The starting design is a 63-residue minibinder that rests against an ASCH domain-containing protein from an unclassified Microbacterium.

Target sequence: MASRDRSSLCAPLRQPCSMMCCGVVGRGTKVARTLFLSVKPRYARSILEGRKTAEVRRRFPDVPVGTVVVLYSSSPERAILGTVRVKQAVRVDPSQVWERFSDVIDIDEEALTEYLAGAEASTVLEVEEPETWVRPVSLRSLRDLLGMEPPQSFRYLVPDQVALIRGGGDFN

Starting design: NSDEEEMMDLFNEMMQNIDTMTEEEFISNFNLFMEYLKDMPDEEIKKKYMEKMMKLKEEFKKR

Modelled complex:
């Protein structure tokens, strides 16, 4: 089940630098992207504590194995808590999700059924290597460091952005 | 409509990252965007965002 909190406030100005990360070679060079996900606090903690090893989404992009995922715990917590790594992203018929994944999604069957109601497809994002950061990064720090709002569903981060938020909002 | 807001968020994300996206990433996000449009009930919004996405696709090809 995708547990996300909607943020209605977008930053009025976004001025991302043109990030030519990871490649000195021209176009077609892969940039190492990190996924940035919003998840409800209960599920974010379940993922980071290892009880939930799969996240279910109704609509989701293709995600390479090994992709790093930065987890934003939505309202009321409103903070980045840590990371996981994508083990596998599997396109799954919504009717098959409970049978195949009920033991790793930490969601009861009724909630999953409600979430997937009407969906023609779903993605099960299996994750591994949870890392809880020593210092959570608050929404305020995210805005100050990156000029960025948390995702509605997902966003991308590049290595320089990840390095900034891992620094824990710098000093003080 | 939360689906419309998610679709718009995706469009903006693609636009902001267009210079650094690989073709594989662009195609994946493009296809995802089309899934949102398929389910969009308002035909005027559908037409508007189809047009916007086709322009973005052309921009991607030119980079």
């Amino acid at each position: 089940m995708a547990s996300r909190d909607r943020s209605s406030l977008c930053a009025p100005l976004r001025q991302p630098c043109s990030m030519m990360c990871c490649g000195v070679v021209g176009r077609g060079t892969k940039v190492a992207r990190t996924l940035f996900l919003s998840v409800k606090p209960r599920y974010a903690r379940s993922i980071l504590e290892g009880r939930k090893t799969a996240e279910v989404r109704r609509r989701f992009p293709d995600v390479p194995v090994g992709t790093v995922v930065v987890l934003y715990s939505s309202s009321p917590e409103r903070a980045i808590l840590g990371t996981v790594r994508v083990k596998q992203a599997v396109r799954v018929d919504p009717s098959q999700v409970w049978e195949r994944f009920s033991d790793v999604i930490d969601i009861d069957e009724e909630a999953l059924t409600e979430y997937l109601a009407g969906a023609e497809a779903s993605t099960v994002l299996e994750v591994e290597e949870p890392e809880t950061w020593v210092r959570p990064v608050s929404l305020r720090s995210l805005r100050d460091l990156l000029g960025m709002e948390p995702p509605q569903s997902f966003r991308y981060l590049v290595p320089d952005q990840v390095a900034l938020i891992r620094g824990g909002g710098d000093f003080n | 409509n939360s689906d419309e807001e998610e679709m718009m968020d995706l469009f903006n994300e693609m636009m902001q990252n267009i210079d650094t996206m690989t073709e594989e990433e662009f195609i994946s996000n493009f296809n995802l965007f089309m899934e949102y449009l398929k389910d969009m009930p308002d035909e005027e919004i559908k037409k508007k965002y189809m047009e916007k996405m086709m322009k973005l696709k052309e921009e991607f090809k030119k980079r």

Helix 1 runs along target Q152–Y156, helix 2 crosses target R59–D62, and the loop between them meets target K30, V31 and R33. All structures and outcomes here are model predictions; none comes from an experiment. Each candidate alters the working design, the best so far, and is compared with it.

## Candidate 1

Problem: Binder E24 has no stable target contact, while L32 nestles against target R59, F60, P61 and F154. What does E24Q/L32M do?

Solution: Predicted affinity decreases sharply, and the binder cannot be placed reliably. Flexible methionine may fit this largely nonpolar patch poorly, though E24Q could contribute.

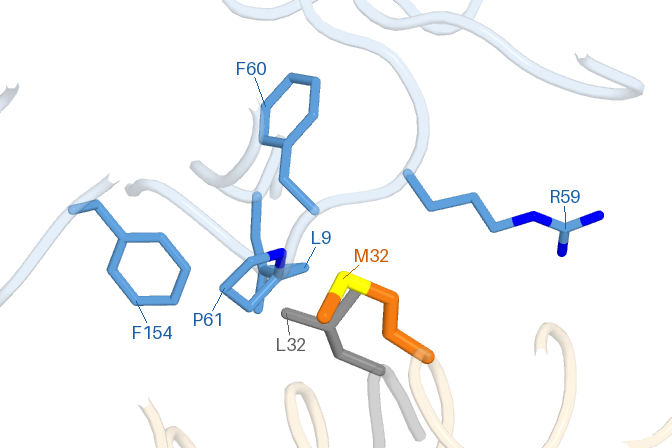
L32M near target R59, F60, P61 and F154, with the old side chain gray, the new one orange and target residues blue. Each close-up shows one of several predicted models, with close polar atoms joined by dashes; the discussion ignores those that don't recur across predictions.

## Candidate 2

Problem: Binder E25 forms a salt bridge with target R33, and L32 occupies the patch around target F60. How does E25I/L32W fare?

Solution: The modelled interface deteriorates badly, leaving the pose uncertain. Isoleucine cannot form the bridge, and tryptophan may be too bulky.

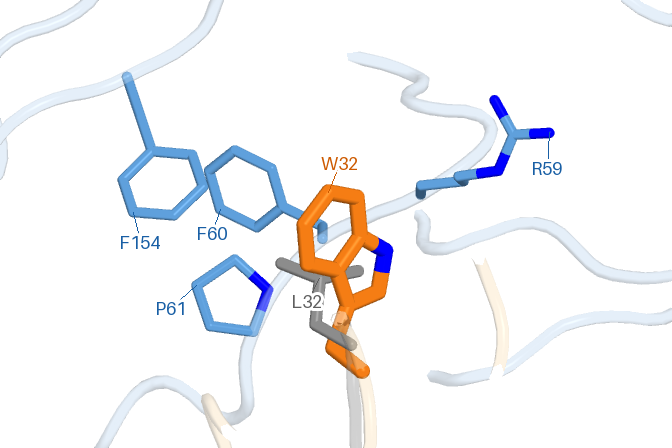
L32W overlaid on the earlier pose, near target R59–P61 and F154.

## Candidate 3

Problem: Binder L32 and D39 both meet target R59, the latter through a salt bridge. What follows from L32K/D39T?

Solution: Predicted affinity is far lower, with no dependable placement. Removing an acid and adding a positive charge near arginine plausibly both hurt.

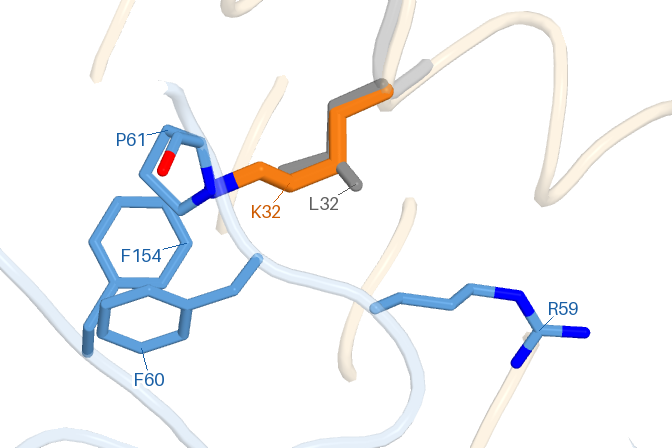
L32K overlaid on the earlier pose, beside target R59–P61 and F154.

## Candidate 4

Problem: Binder D19 makes no lasting contact, whereas N29 hydrogen-bonds to target Y156. What about D19A/N29G?

Solution: Predicted affinity decreases. Neither new residue engages the target, and binder E35 loses its salt bridge to target R91. Glycine gives up the hydrogen bond and may loosen helix 2.

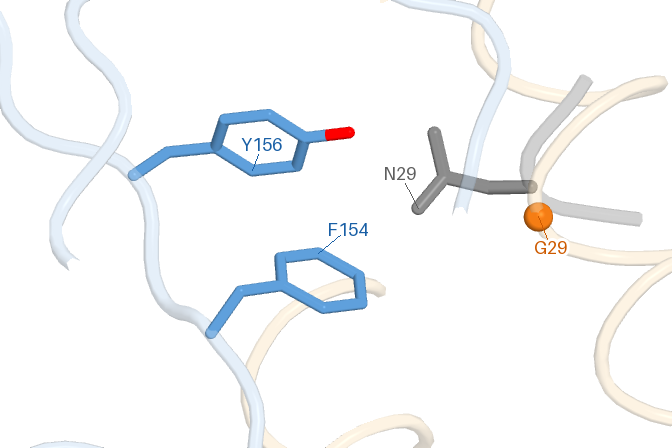
N29G near target F154 and Y156.

## Candidate 5

Problem: Binder L32 lies against target R59–P61 and F154, and R63 grazes target R27 and G28. How does L32M/R63E compare?

Solution: The modelled interface deteriorates severely, and no trustworthy pose emerges. A second large loss with L32M casts suspicion on methionine, although it is never tested alone.

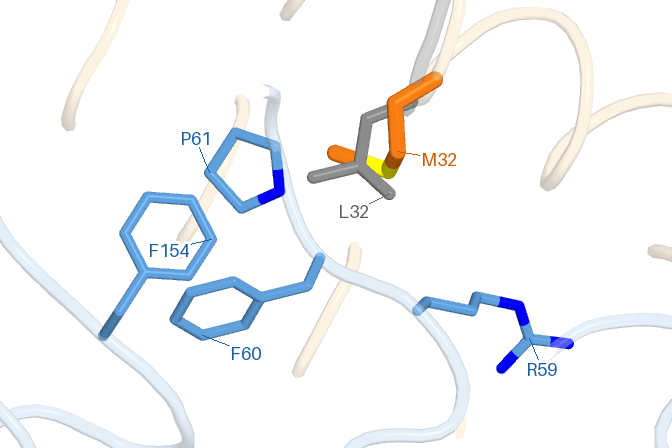
L32M overlaid on the earlier pose, with target R59–P61 and F154.

## Candidate 6

Problem: Binder E5 brushes target Q152, and E25 pairs with target R33. What is the effect of E5K/E25D?

Solution: Predicted affinity is much lower. Both contacts survive, but the binder moves, losing its D3 salt bridge to target R59 and helix 1 contacts with target Q152 and R155. The shorter aspartate might force this move, or the charge reversal might.

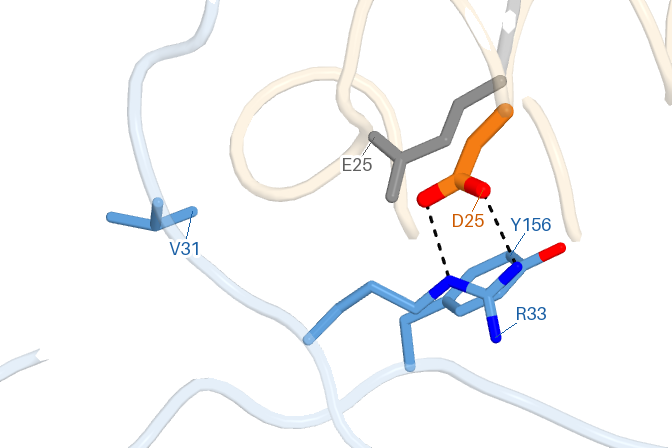
E25D near target V31, R33 and Y156.

## Candidate 7

Problem: Binder N17 hydrogen-bonds to target R33, and Y36 leans on target R59. Where does N17E/Y36A lead?

Solution: To a steep decrease in predicted affinity and an unresolved pose. An acid near arginine looks reasonable, so losing the tyrosine ring is the likelier cause.

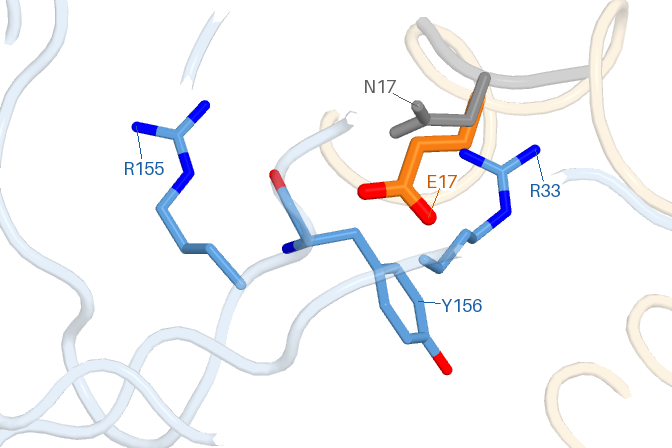
N17E overlaid on the earlier pose, near target R33, R155 and Y156.

## Candidate 8

Problem: Binder T20 touches target V31 and hydrogen-bonds to target R33, while N29 bonds to target Y156. What does T20Q/N29G bring?

Solution: Predicted affinity is far lower, and the placement is unreliable. The earlier N29G candidate loses less, suggesting that glutamine fits the loop worse than compact threonine.

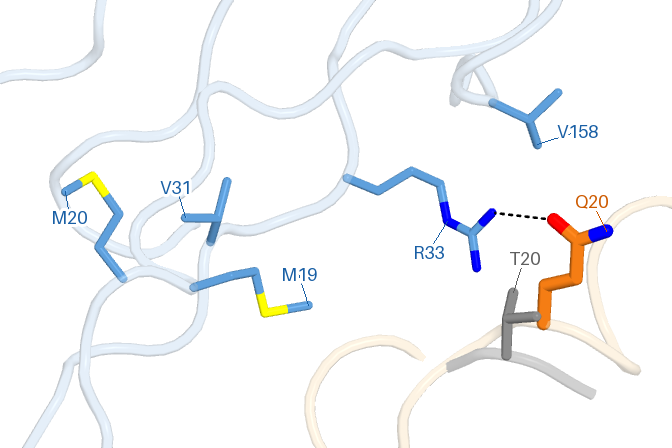
T20Q near target V31, R33 and V158.

## Candidate 9

Problem: Binder E13 forms a salt bridge with target R155 and bonds to the target Y156 backbone; E35 pairs with target R91. How does E13N/E35D fare?

Solution: Predicted affinity increases, and both changes enter the working design. Binder N13 keeps the backbone bond, D9 takes over target R155, and D35 pairs with target R59, albeit near the like-charged target E120. This reshuffling may suit the basic surface, but neither change is isolated.

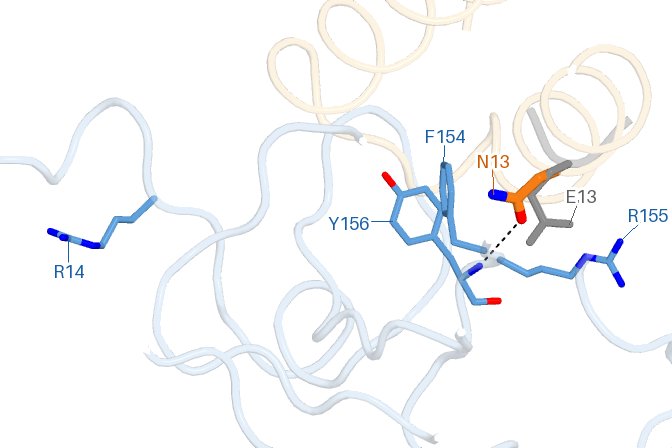
E13N beside target F154, R155 and Y156.

## Candidate 10

Problem: Binder N13 rests against target R155 and Y156, bonding to the latter's backbone. What does N13W do?

Solution: The modelled interface deteriorates drastically, with no credible pose. A large ring probably cannot reproduce the amide's close approach to the strand.

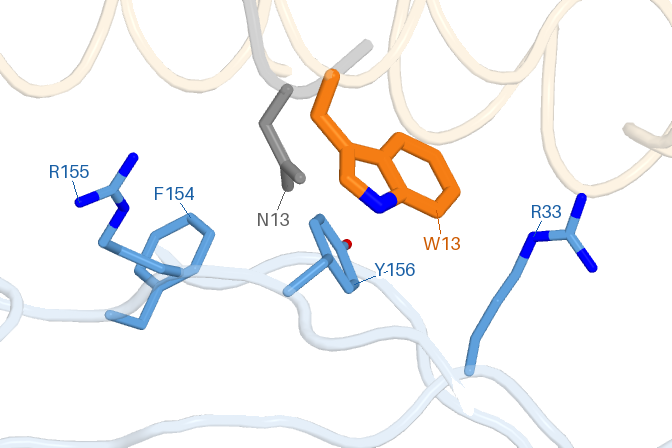
N13W near target R33 and F154–Y156.

## Candidate 11

Problem: Binder L10 touches target F154, and D35 pairs with target R59 near target E120. What comes of L10Q/D35H?

Solution: Predicted affinity decreases greatly, and the binder's position is unclear. Glutamine is a polar partner for an aromatic ring, and histidine removes the acid; either could be responsible.

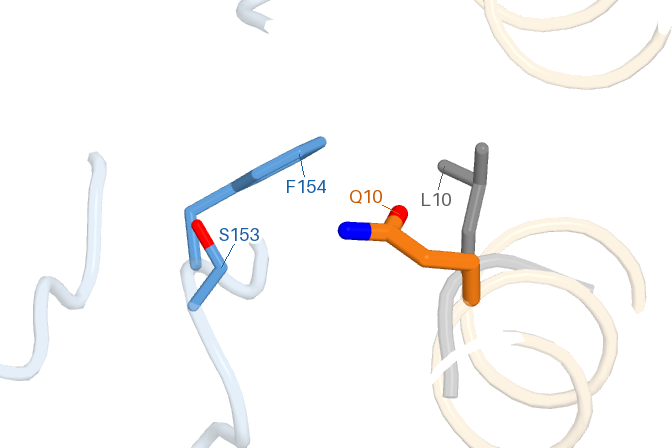
L10Q overlaid on the earlier pose, near target S153 and F154.

## Candidate 12

Problem: Binder E4 has no persistent contact, and N17 now only skims target R33 and Y156. How does E4D/N17I compare?

Solution: Predicted affinity is higher, so the working design takes both changes. Binder I17 settles against target R33 and Y156, while D4 stays unengaged. The binder repositions, with its E6 leaving target S153 for salt bridges to target R58 and R59. Nonpolar contact from isoleucine is a plausible, unisolated cause.

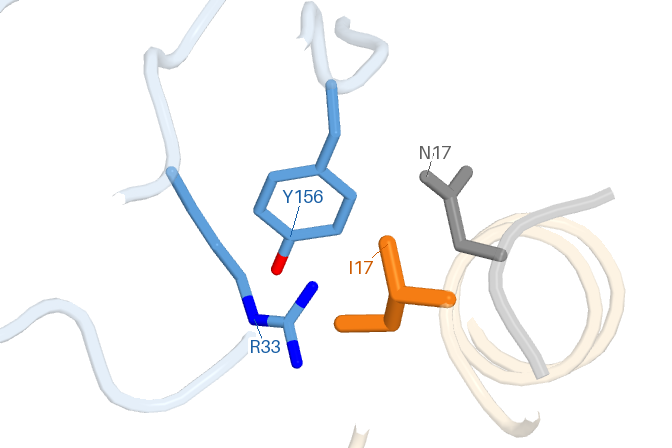
N17I beside target R33 and Y156.

## Candidate 13

Problem: Binder Q16 hydrogen-bonds to the target Y156 backbone; Y36 bonds to the target F60 backbone and touches target R59 and A121. What about Q16W/Y36V?

Solution: The modelled interface deteriorates. Binder W16 reaches target P12 and R14–P16, but V36 retains only target R59, and both side-chain hydrogen bonds disappear. Extra surface apparently cannot repay those losses.

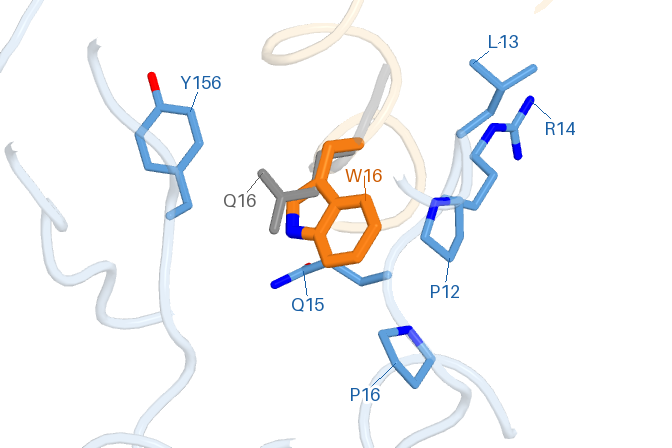
Q16W near target P12–P16 and Y156, with the old binder overlaid on the new pose.

## Candidate 14

Problem: Binder N13 now bonds to the target F154 backbone, and I17 lies against target R33 and Y156. What follows from N13Q/I17M?

Solution: Predicted affinity is markedly lower. Binder Q13 bonds to the backbone of target F154 and Y156, and M17 keeps isoleucine's partners. Yet the binder slides, breaking salt bridges from its D3 to target R59 and its E6 to target R58. Longer side chains may displace helix 1.

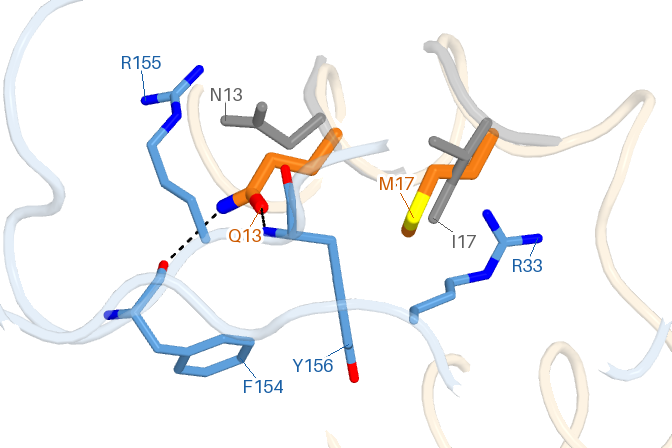
N13Q/I17M near target R33 and F154–Y156, with the old binder overlaid on the new pose.

## Candidate 15

Problem: Binder N29 now makes only glancing contact with target P61 and D62. What does N29L do?

Solution: Predicted affinity decreases. The leucine contacts target P61 and Y156, but the binder reorients and its E6 loses target R58 and R59. The local gain seems to cost better interactions elsewhere.

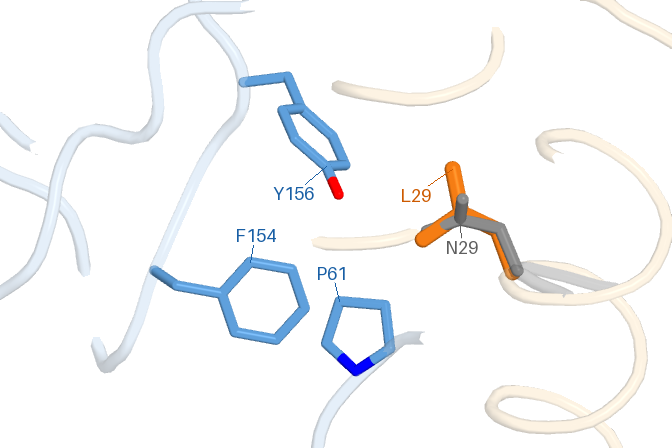
N29L near target P61, F154 and Y156, with the old binder overlaid on the new pose.

## Candidate 16

Problem: Binder E5 is unengaged, and L32 now touches target P61, D62 and R91. How does E5L/L32V fare?

Solution: Predicted affinity is lower. Binder L5 meets target Q152 and V32 meets target R59–P61, but the binder moves and its E6 salt bridges again vanish. Either a new nonpolar contact or the shorter valine could drive the move.

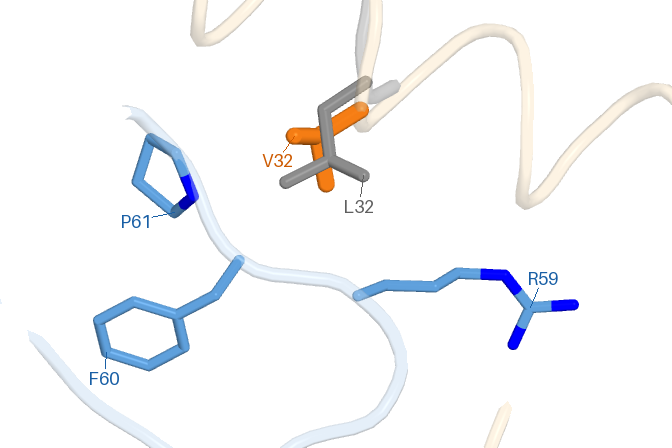
L32V beside target R59–P61, with the old binder overlaid on the new pose.

## Candidate 17

Problem: Binder M21, in the loop, lightly brushes target R27 and R33. What is the effect of M21I?

Solution: The modelled interface improves, and the change is kept. Isoleucine only grazes target R33, so its own contacts do not explain the gain. It may adjust helix 2, since binder N29 now bonds to the target D62 backbone and binder F33 reaches target P61.

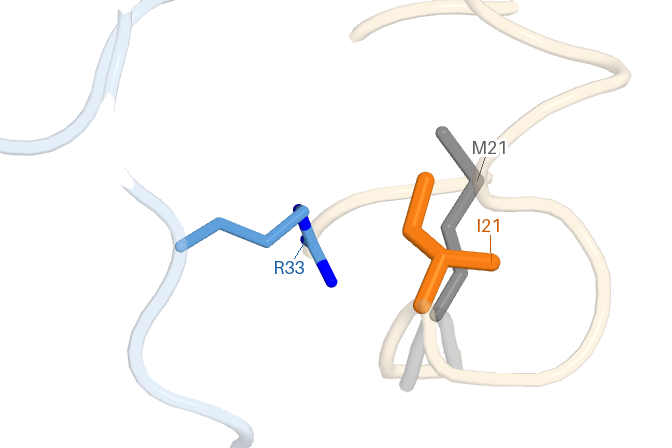
M21I near target R33, with the old binder overlaid on the new pose.

## The resulting design

The best design carries E4D/E13N/N17I/M21I/E35D. Its interface is modelled with confidence, and its predicted affinity is far higher than the starting design's.

Final sequence: NSDDEEMMDLFNNMMQIIDTITEEEFISNFNLFMDYLKDMPDEEIKKKYMEKMMKLKEEFKKR

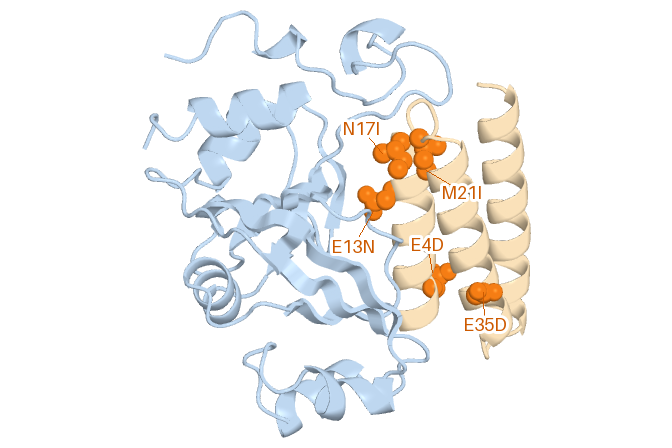
The whole final complex, with the target pale blue, the binder pale orange and the changed side chains as orange spheres.

## What this target wants

The predictions favor nonpolar side chains around target F60, P61 and F154, supplied by binder L10, L32 and F33, with Y36 covering target R59 and bonding to the neighboring backbone. Along target F154–Y156, they favor backbone hydrogen bonds from the short amide of binder N13 and from Q16, with I17 between target R33 and Y156.

Acids suit the target's arginines: binder D3 and E6 serve target R58 and R59, and binder E25 serves target R33. The binder loop does well with T20 and I21, and polar N29 beside target D62 outperforms leucine.

The predictions argue against bulk at binder position 13, replacing L32, shrinking Y36, and gaining local contact at the expense of the E6 salt bridges. Only N13W, N29L and M21I are tested alone, so the other preferences remain more tentative.